Substitutions in a nanobody against UPF0235 protein A2W34_04650

The target is the bacterial UPF0235 protein A2W34_04650: MGRLRLHVTPGAREEGIAGWRGESLRLKVRERPQKGRANEAVIRLLARRLGIPRASIGIVHGAGSRDKLVEVEGFSDEELRSGLGPAAH

The starting nanobody, numbered sequentially along its chain: QVQLQESGGGLVQAGGSLRLSCAASGSVSRIYVVGWYRQAPGKQRELLASIFESGLTKYADSVKDRFTISRDNAKNTVYLQINSLKPEDTAVYYCNSNFAVEDDDEGSYWGQGTQVTVSS

Predicted structure:
């Protein structure tokens, strides 16, 4: 099970993955930082980008914080870095 | 709206090879990951291989020595090379993208697939 550190910007005009900064992946979601709404958007965004069910992703720390730690079933840390990294050309 | 179309299946003798194609068409949204799946009669659909926009590939243990997933970005096509085929590989083969995983239990975005039949 891989671990992924996130820095989440809620209430953004555009949703998406904004890239890696050190060991943290920066995410933007449109949802406000209300209980659970931004977190659901984070999980949905990651599940789509990794091609896995939302149930495979859990926020294990920082549910009420912009800085979160998630665990992802079926991926190593290295695979998360690569799978969520920039496009290969 | 993106459509993924499978092709390249057929009847092949055991030990043979096929190259399956998954062509993207329509209003092409960005596709972050493509997976190849198969389903034999009476069995659950299984994920065989995935290829990510970043170039990362992942394989099921059952096929990692015999199957290779690749992508031609100029043609918007993902391939699955399937070698050393066995009768047990007989199935309908499907490709699918990141948006279909949310609905996977119910097959809402699965097409007809391409039949692979391996004779002994």
């Amino acid at each position: 099970m891989g671990r992924l550190r996130l820095h989440v910007t809620p209430g953004a005009r555009e949703e998406g993955i904004a890239g890696w900064r050190g060991e943290s992946l920066r995410l933007k979601v449109r949802e406000r930082p209300q209980k659970g709404r931004a977190n659901e958007a984070v999980i949905r965004l990651l599940a789509r980008r990794l091609g896995i069910p939302r149930a495979s992703i859990g926020i294990v720390h920082g549910a009420g914080s912009r800085d979160k730690l998630v665990e992802v079933e079926g991926f190593s840390d290295e695979e998360l870095r690569s799978g969520l990294g920039p496009a290969a050309h | 709206q993106v459509q993924l179309q499978e092709s390249g299946g057929g009847l092949v003798q055991a030990g043979g090879s096929l190259r399956l194609s998954c062509a993207a068409s329509g209003s092409v949204s960005r596709i972050y990951v493509v997976g190849w799946y198969r389903q034999a009669p009476g069995k659950q659909r299984e994920l065989l291989a995935s290829i990510f926009e970043s170039g990362l590939t992942k394989y099921a243990d059952s096929v990692k020595d015999r199957f290779t997933i690749s992508r031609d970005n100029a043609k918007n096509t993902v391939y699955l090379q399937i070698n050393s085929l066995k009768p047990e590989d007989t199935a309908v083969y499907y490709c699918n993208s990141n948006f279909a995983v949310e609905d996977d239990d119910e097959g809402s975005y699965w097409g007809q697939g391409t039949q692979v039949t391996v004779s002994s």

Every structure here is a prediction, and every verdict on binding is computed from those structures, not measured.

Candidate 1. R30K changes the binder's Arg30, a CDR1 residue with no stable target contact. Predicted affinity holds about level, so the starting design remains the reference, the best so far. Lys30 makes no lasting contact either, which probably explains the indifference. A new salt bridge from binder Asp103 to target Arg48 brings no evident gain.

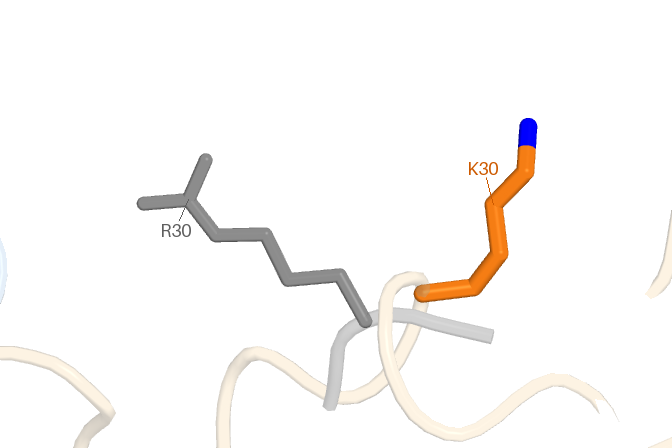
R30K, with the old side chain gray and the new one orange; target residues, blue in these close-ups, are too distant to appear here. In every panel, a dashed line is a polar contact in that particular model; the text counts only contacts that most of the models share.

Candidate 2. V34T in CDR1 and D103G in CDR3 replace residues that do not consistently touch the target. Computed binding goes up, and both substitutions enter the reference. Neither new residue makes steady contact, but the pose shifts: binder Glu106 forms a salt bridge with target Arg49, while binder Asp104 nears the like-charged target Glu14. The benefit seems indirect and cannot be assigned to either substitution.

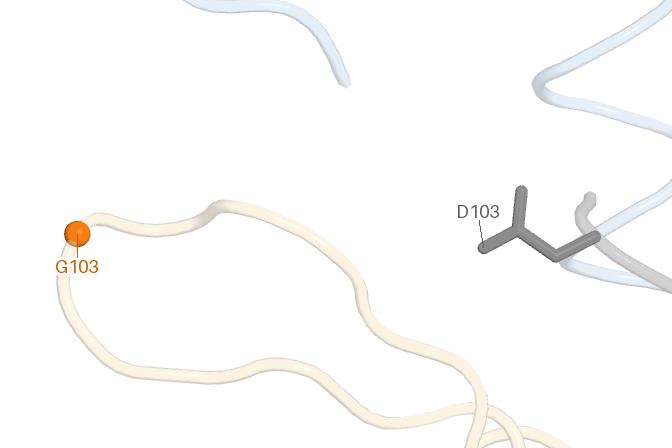
D103G, with the old binder overlaid on the new pose and no target residue near enough to draw.

Candidate 3. F99I and S108T alter CDR3 residues that also lack stable target contacts. The pair is favored by the calculation and joins the reference. Ile99 stays clear of the target, and Thr108 just grazes target Arg48. So little contact hardly explains the gain, though these β-branched residues may help shape the loop.

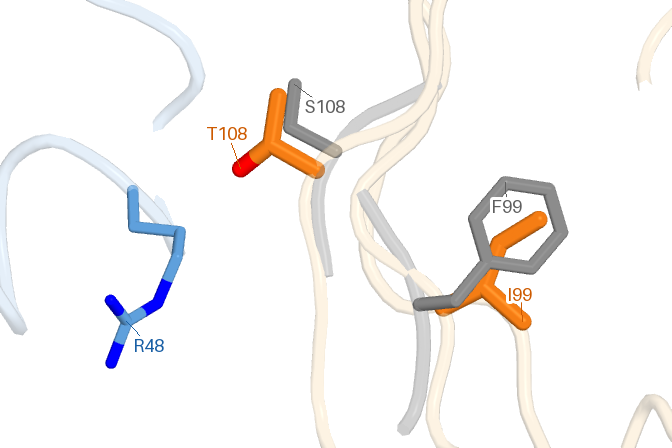
S108T and F99I, shown with target Arg48.

Candidate 4. Y32Q replaces the CDR1 tyrosine lying against target Arg49, and F52H replaces the CDR2 phenylalanine nestled against target Leu50, Phe75 and Gly83. Predicted affinity falls steeply, and the reference stands. In a different pose, Gln32 has no steady partner and His52 rests on target Gly51. Losing the rings' packing is a likely cause, with each one's share unknown.

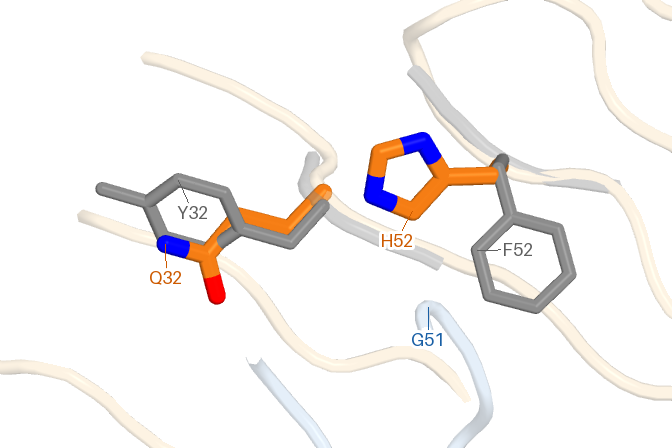
F52H and Y32Q with target Gly51, the old binder overlaid on the new pose.

Candidate 5. R30Q revisits the binder's non-contacting Arg30, alongside K58N in CDR2. Lys58 hydrogen-bonds to the target's Gly74 backbone, lies against its Phe75 and forms a salt bridge with its Glu79. The calculation strongly disfavors the pair, and no reliable pose emerges. Short, neutral asparagine lacks lysine's reach and charge, making K58N the likelier cause, although it is not tested alone.

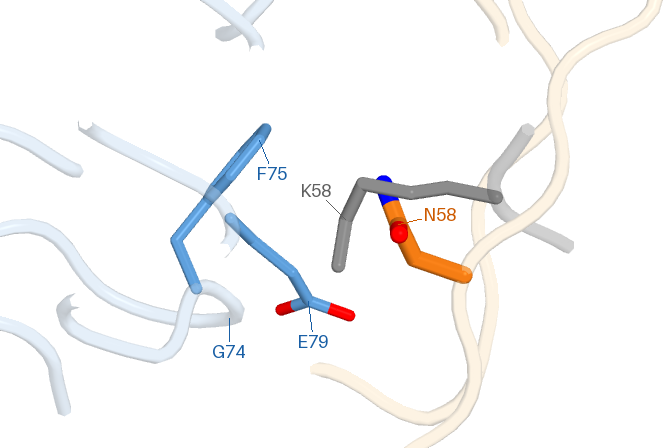
K58N, shown with target Gly74, Phe75 and Glu79.

Candidate 6. V33Q changes a CDR1 valine that brushes target Arg48 through Gly51, while E106W replaces the glutamate salt-bridged to target Arg48 and Arg49. The combination is predicted to be severely damaging. The pose is too uncertain to read, but tryptophan cannot supply the negative charge that complements those arginines, a plausible contributor.

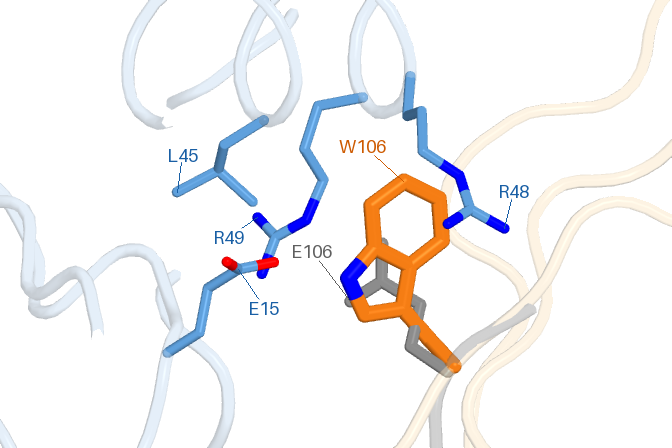
E106W, shown with target Glu15, Leu45, Arg48 and Arg49.

Candidate 7. S54V replaces a CDR2 serine hydrogen-bonded to the backbone and side chain of target Ser82; N98I replaces a CDR3 asparagine resting on target Arg48. Computed binding drops sharply. Val54 and Ile98 still touch their respective partners, but the hydrogen bonds are gone. That points toward the missing serine hydroxyl, without ruling out a cost at position 98.

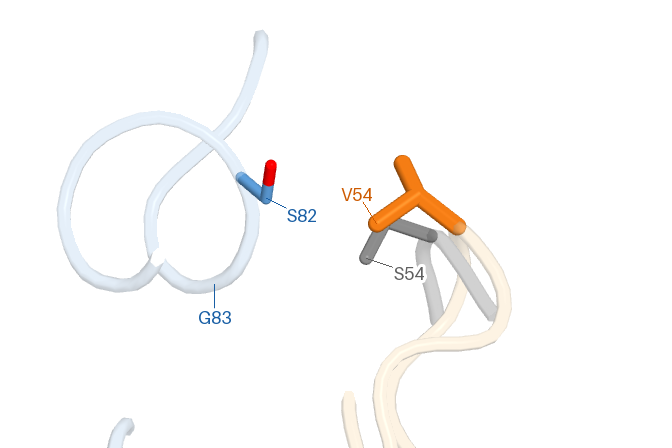
S54V, shown with target Ser82 and Gly83.

Candidate 8. F52H returns, now with N98H, changing the binder residues that meet the target's Leu50, Phe75 and Gly83 patch and its Arg48, respectively. Predicted affinity is far lower. His52 keeps Leu50 and Phe75 but loses Gly83, and His98 still touches Arg48. Binder Val33 settles against target Gly51, while binder Glu106 loses its bridge to Arg48. A smaller, polar ring may suit the hydrophobic patch poorly, though His98 could also be responsible.

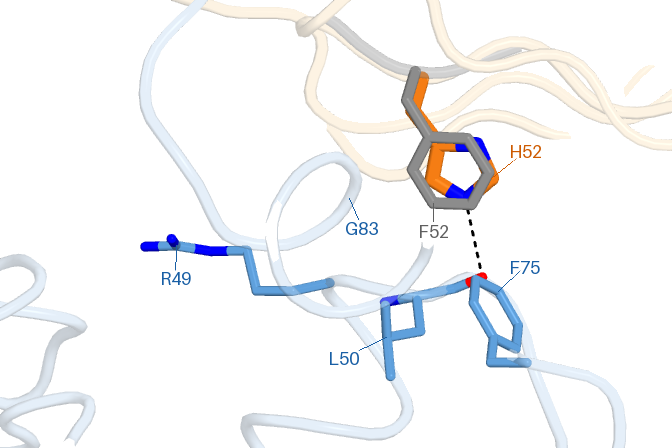
F52H, shown with target Arg49, Leu50, Phe75 and Gly83.

Candidate 9. V33N alone changes the binder valine that skims target Arg48 through Gly51. It is predicted to be tolerated, with no clear gain, and is not kept. Asn33 hydrogen-bonds to the backbone of target Arg48 and Arg49. These bonds may only repay the cost of taking polar groups out of water.

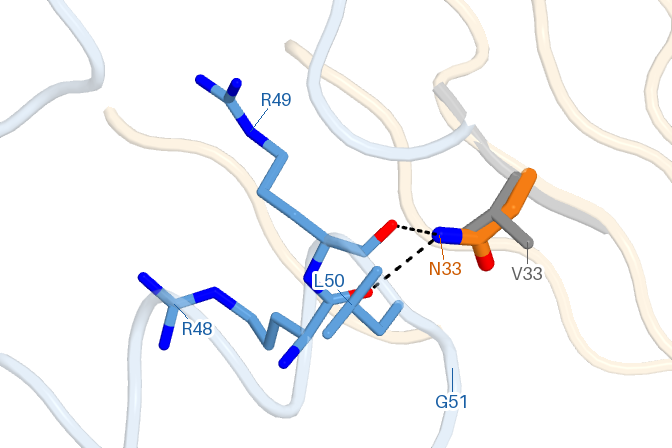
V33N, shown with target Arg48, Arg49, Leu50 and Gly51.

Candidate 10. V33W puts a much larger residue at the same lightly contacting position. Computed binding barely moves, leaving the reference unchanged. Trp33 hydrogen-bonds to the same backbone stretch and leans on target Leu50 and Gly51, but binder Asn98 loses contact with target Arg48. Gains and losses may cancel. This tolerance also suggests that E106W mattered more than V33Q in candidate 6.

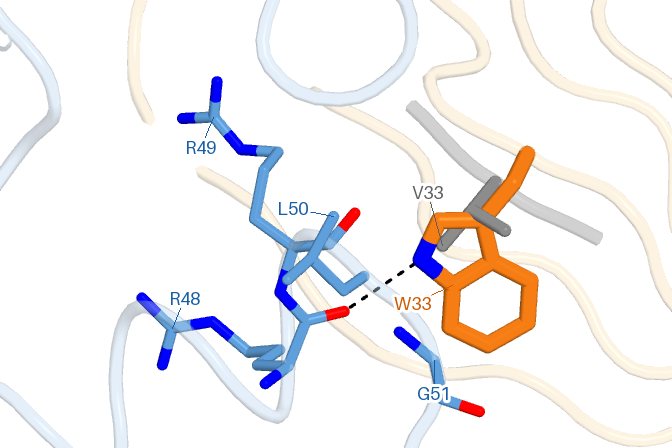
V33W, shown with target Arg48, Arg49, Leu50 and Gly51.

Candidate 11. E106P replaces the binder glutamate paired with target Arg48 and Arg49. The calculation disfavors it. Pro106 offers only a backbone hydrogen bond to Arg48. Elsewhere, binder Glu53 gains a backbone-to-backbone hydrogen bond with target Ala88, and binder Ser54 loses its bond to the target's Ser82 side chain. The missing charge is the simplest explanation, though proline also constrains the loop.

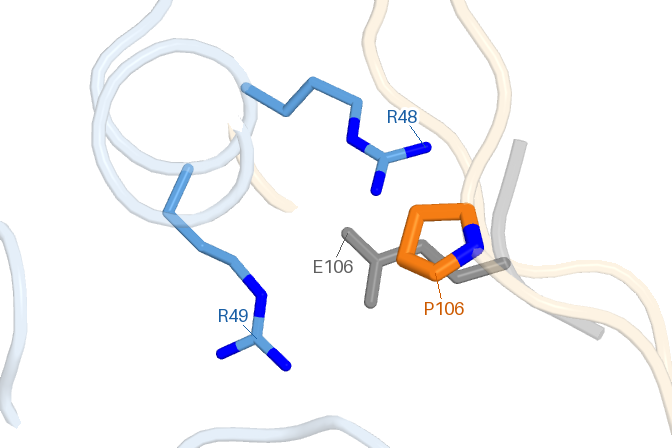
E106P, shown with target Arg48 and Arg49.

Candidate 12. T108G removes the binder side chain that grazes target Arg48. Computed binding goes down. Gly108 has no steady contact, and binder Glu106 loses its salt bridge to Arg48. Threonine may therefore help hold CDR3 in position, which flexible glycine would do less well.

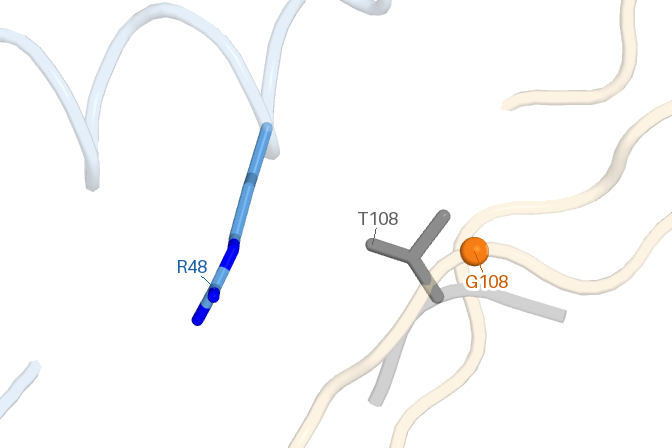
T108G, shown with target Arg48.

Candidate 13. Y32V shrinks the binder tyrosine lying against target Arg49. Predicted affinity falls a long way on this substitution alone. Val32 still touches Arg49, so contact as such does not explain the difference. Tyrosine's broad ring probably provides coverage, and perhaps a cation–π interaction, that valine cannot.

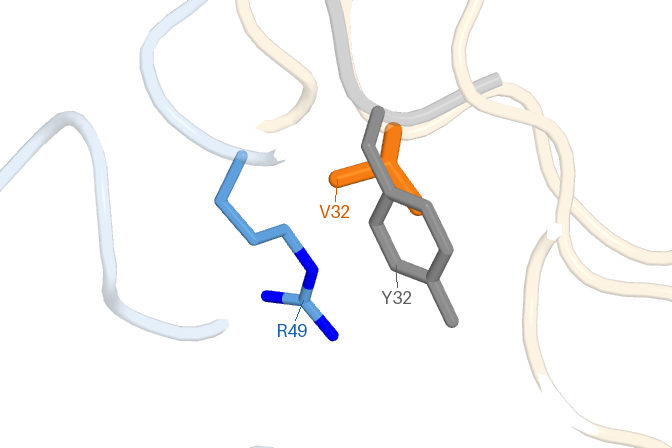
Y32V, shown with target Arg49.

Candidate 14. Y32H and F52R replace the binder rings that contact target Arg49 and the target's Leu50, Phe75 and Gly83 patch. Together they are strongly disfavored by the calculation, and the pose cannot be trusted. Histidine offers less surface than tyrosine, and arginine brings charge to a nonpolar site; either could account for the result.

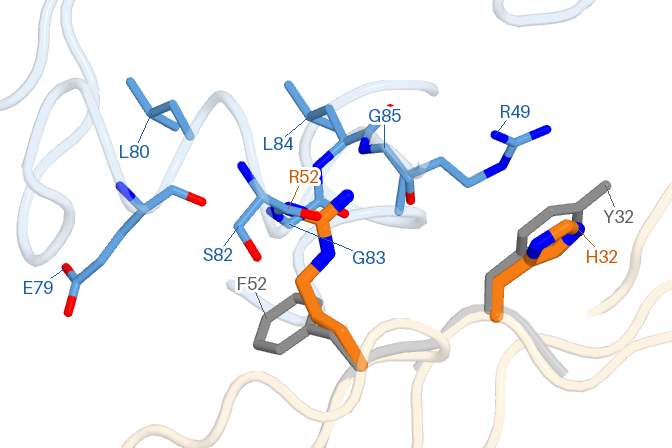
F52R and Y32H overlaid on the reference pose, with target residues including Arg49, Glu79, Ser82 and Gly83.

Candidate 15. E106D shortens the binder side chain salt-bridged to target Arg48 and Arg49. It is predicted to be advantageous and becomes part of the reference. Asp106 still pairs with those arginines, despite lying near the like-charged target Glu15, and binder Lys58 gains packing against target Glu79. A shorter, less flexible acid may hold the same charge pairing at a lower cost in mobility.

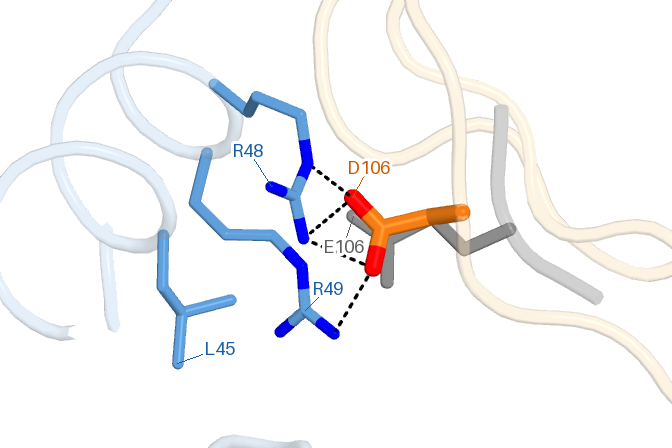
E106D, shown with target Leu45, Arg48 and Arg49.

Candidate 16. L56I changes the shape of a CDR2 leucine that rests on target Glu79 and Ser82. Predicted affinity falls. Ile56 retains only Ser82, and binder Ser54 loses its hydrogen bond to that serine's side chain. Branching closer to the backbone seems to fit this helix surface less well.

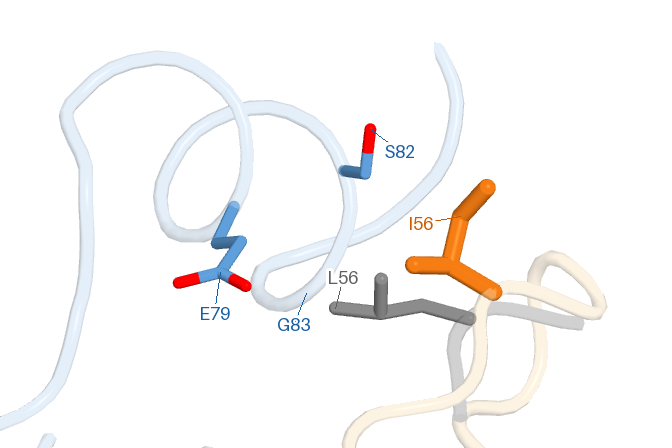
L56I, shown with target Glu79, Ser82 and Gly83.

Candidate 17. L56I again replaces the binder leucine on target Glu79 and Ser82, now with N98Y at the asparagine touching target Arg48. The pair is predicted to be very damaging and yields no dependable pose. Since L56I alone costs less, Tyr98 probably adds to the penalty, perhaps by crowding the region around Arg48.

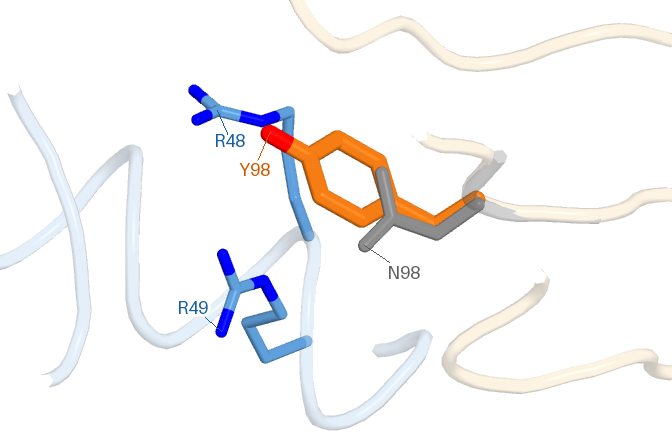
N98Y overlaid on the reference pose, with target Arg48 and Arg49.

The best design overall is candidate 15, carrying V34T, F99I, D103G, E106D and S108T. Its computed binding is far better than the start's, and its interface is confidently modelled.

Its sequence is: QVQLQESGGGLVQAGGSLRLSCAASGSVSRIYVTGWYRQAPGKQRELLASIFESGLTKYADSVKDRFTISRDNAKNTVYLQINSLKPEDTAVYYCNSNIAVEGDDDGTYWGQGTQVTVSS

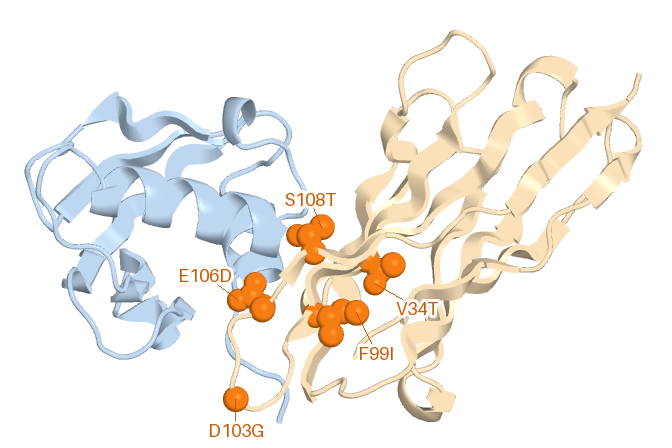
The final complex, with the target pale blue, the binder pale orange and side chains that differ from the start as orange spheres.

For this target, the predictions favor a binder that engages the helical arginines Arg48 and Arg49 with a broad ring, Tyr32, and an acid at position 106, preferably aspartate. Binder Asn98 also rests on Arg48; every candidate replacing it is strongly disfavored, though each carries another substitution. In the final model, binder Asp105 adds a salt bridge to target Arg30, and binder Arg30 touches target Ala87.

Across CDR2, the predictions favor hydrophobic Phe52 on target Leu50, Phe75 and Gly83, the Ser54 hydroxyl at target Ser82, Leu56 against target Glu79 and Ser82, and long, positive Lys58 reaching target Gly74 and Glu79. The evidence for positions 52, 54 and 58 comes from paired substitutions and is less certain.

The calculations argue against shrinking binder residue 32, putting polar or charged groups at 52, removing the charge at 58 or 106, and using isoleucine at 56 or glycine at 108. Position 33 accepts varied side chains without clear reward, while changes with little direct target contact can improve computed binding, possibly by positioning the loops.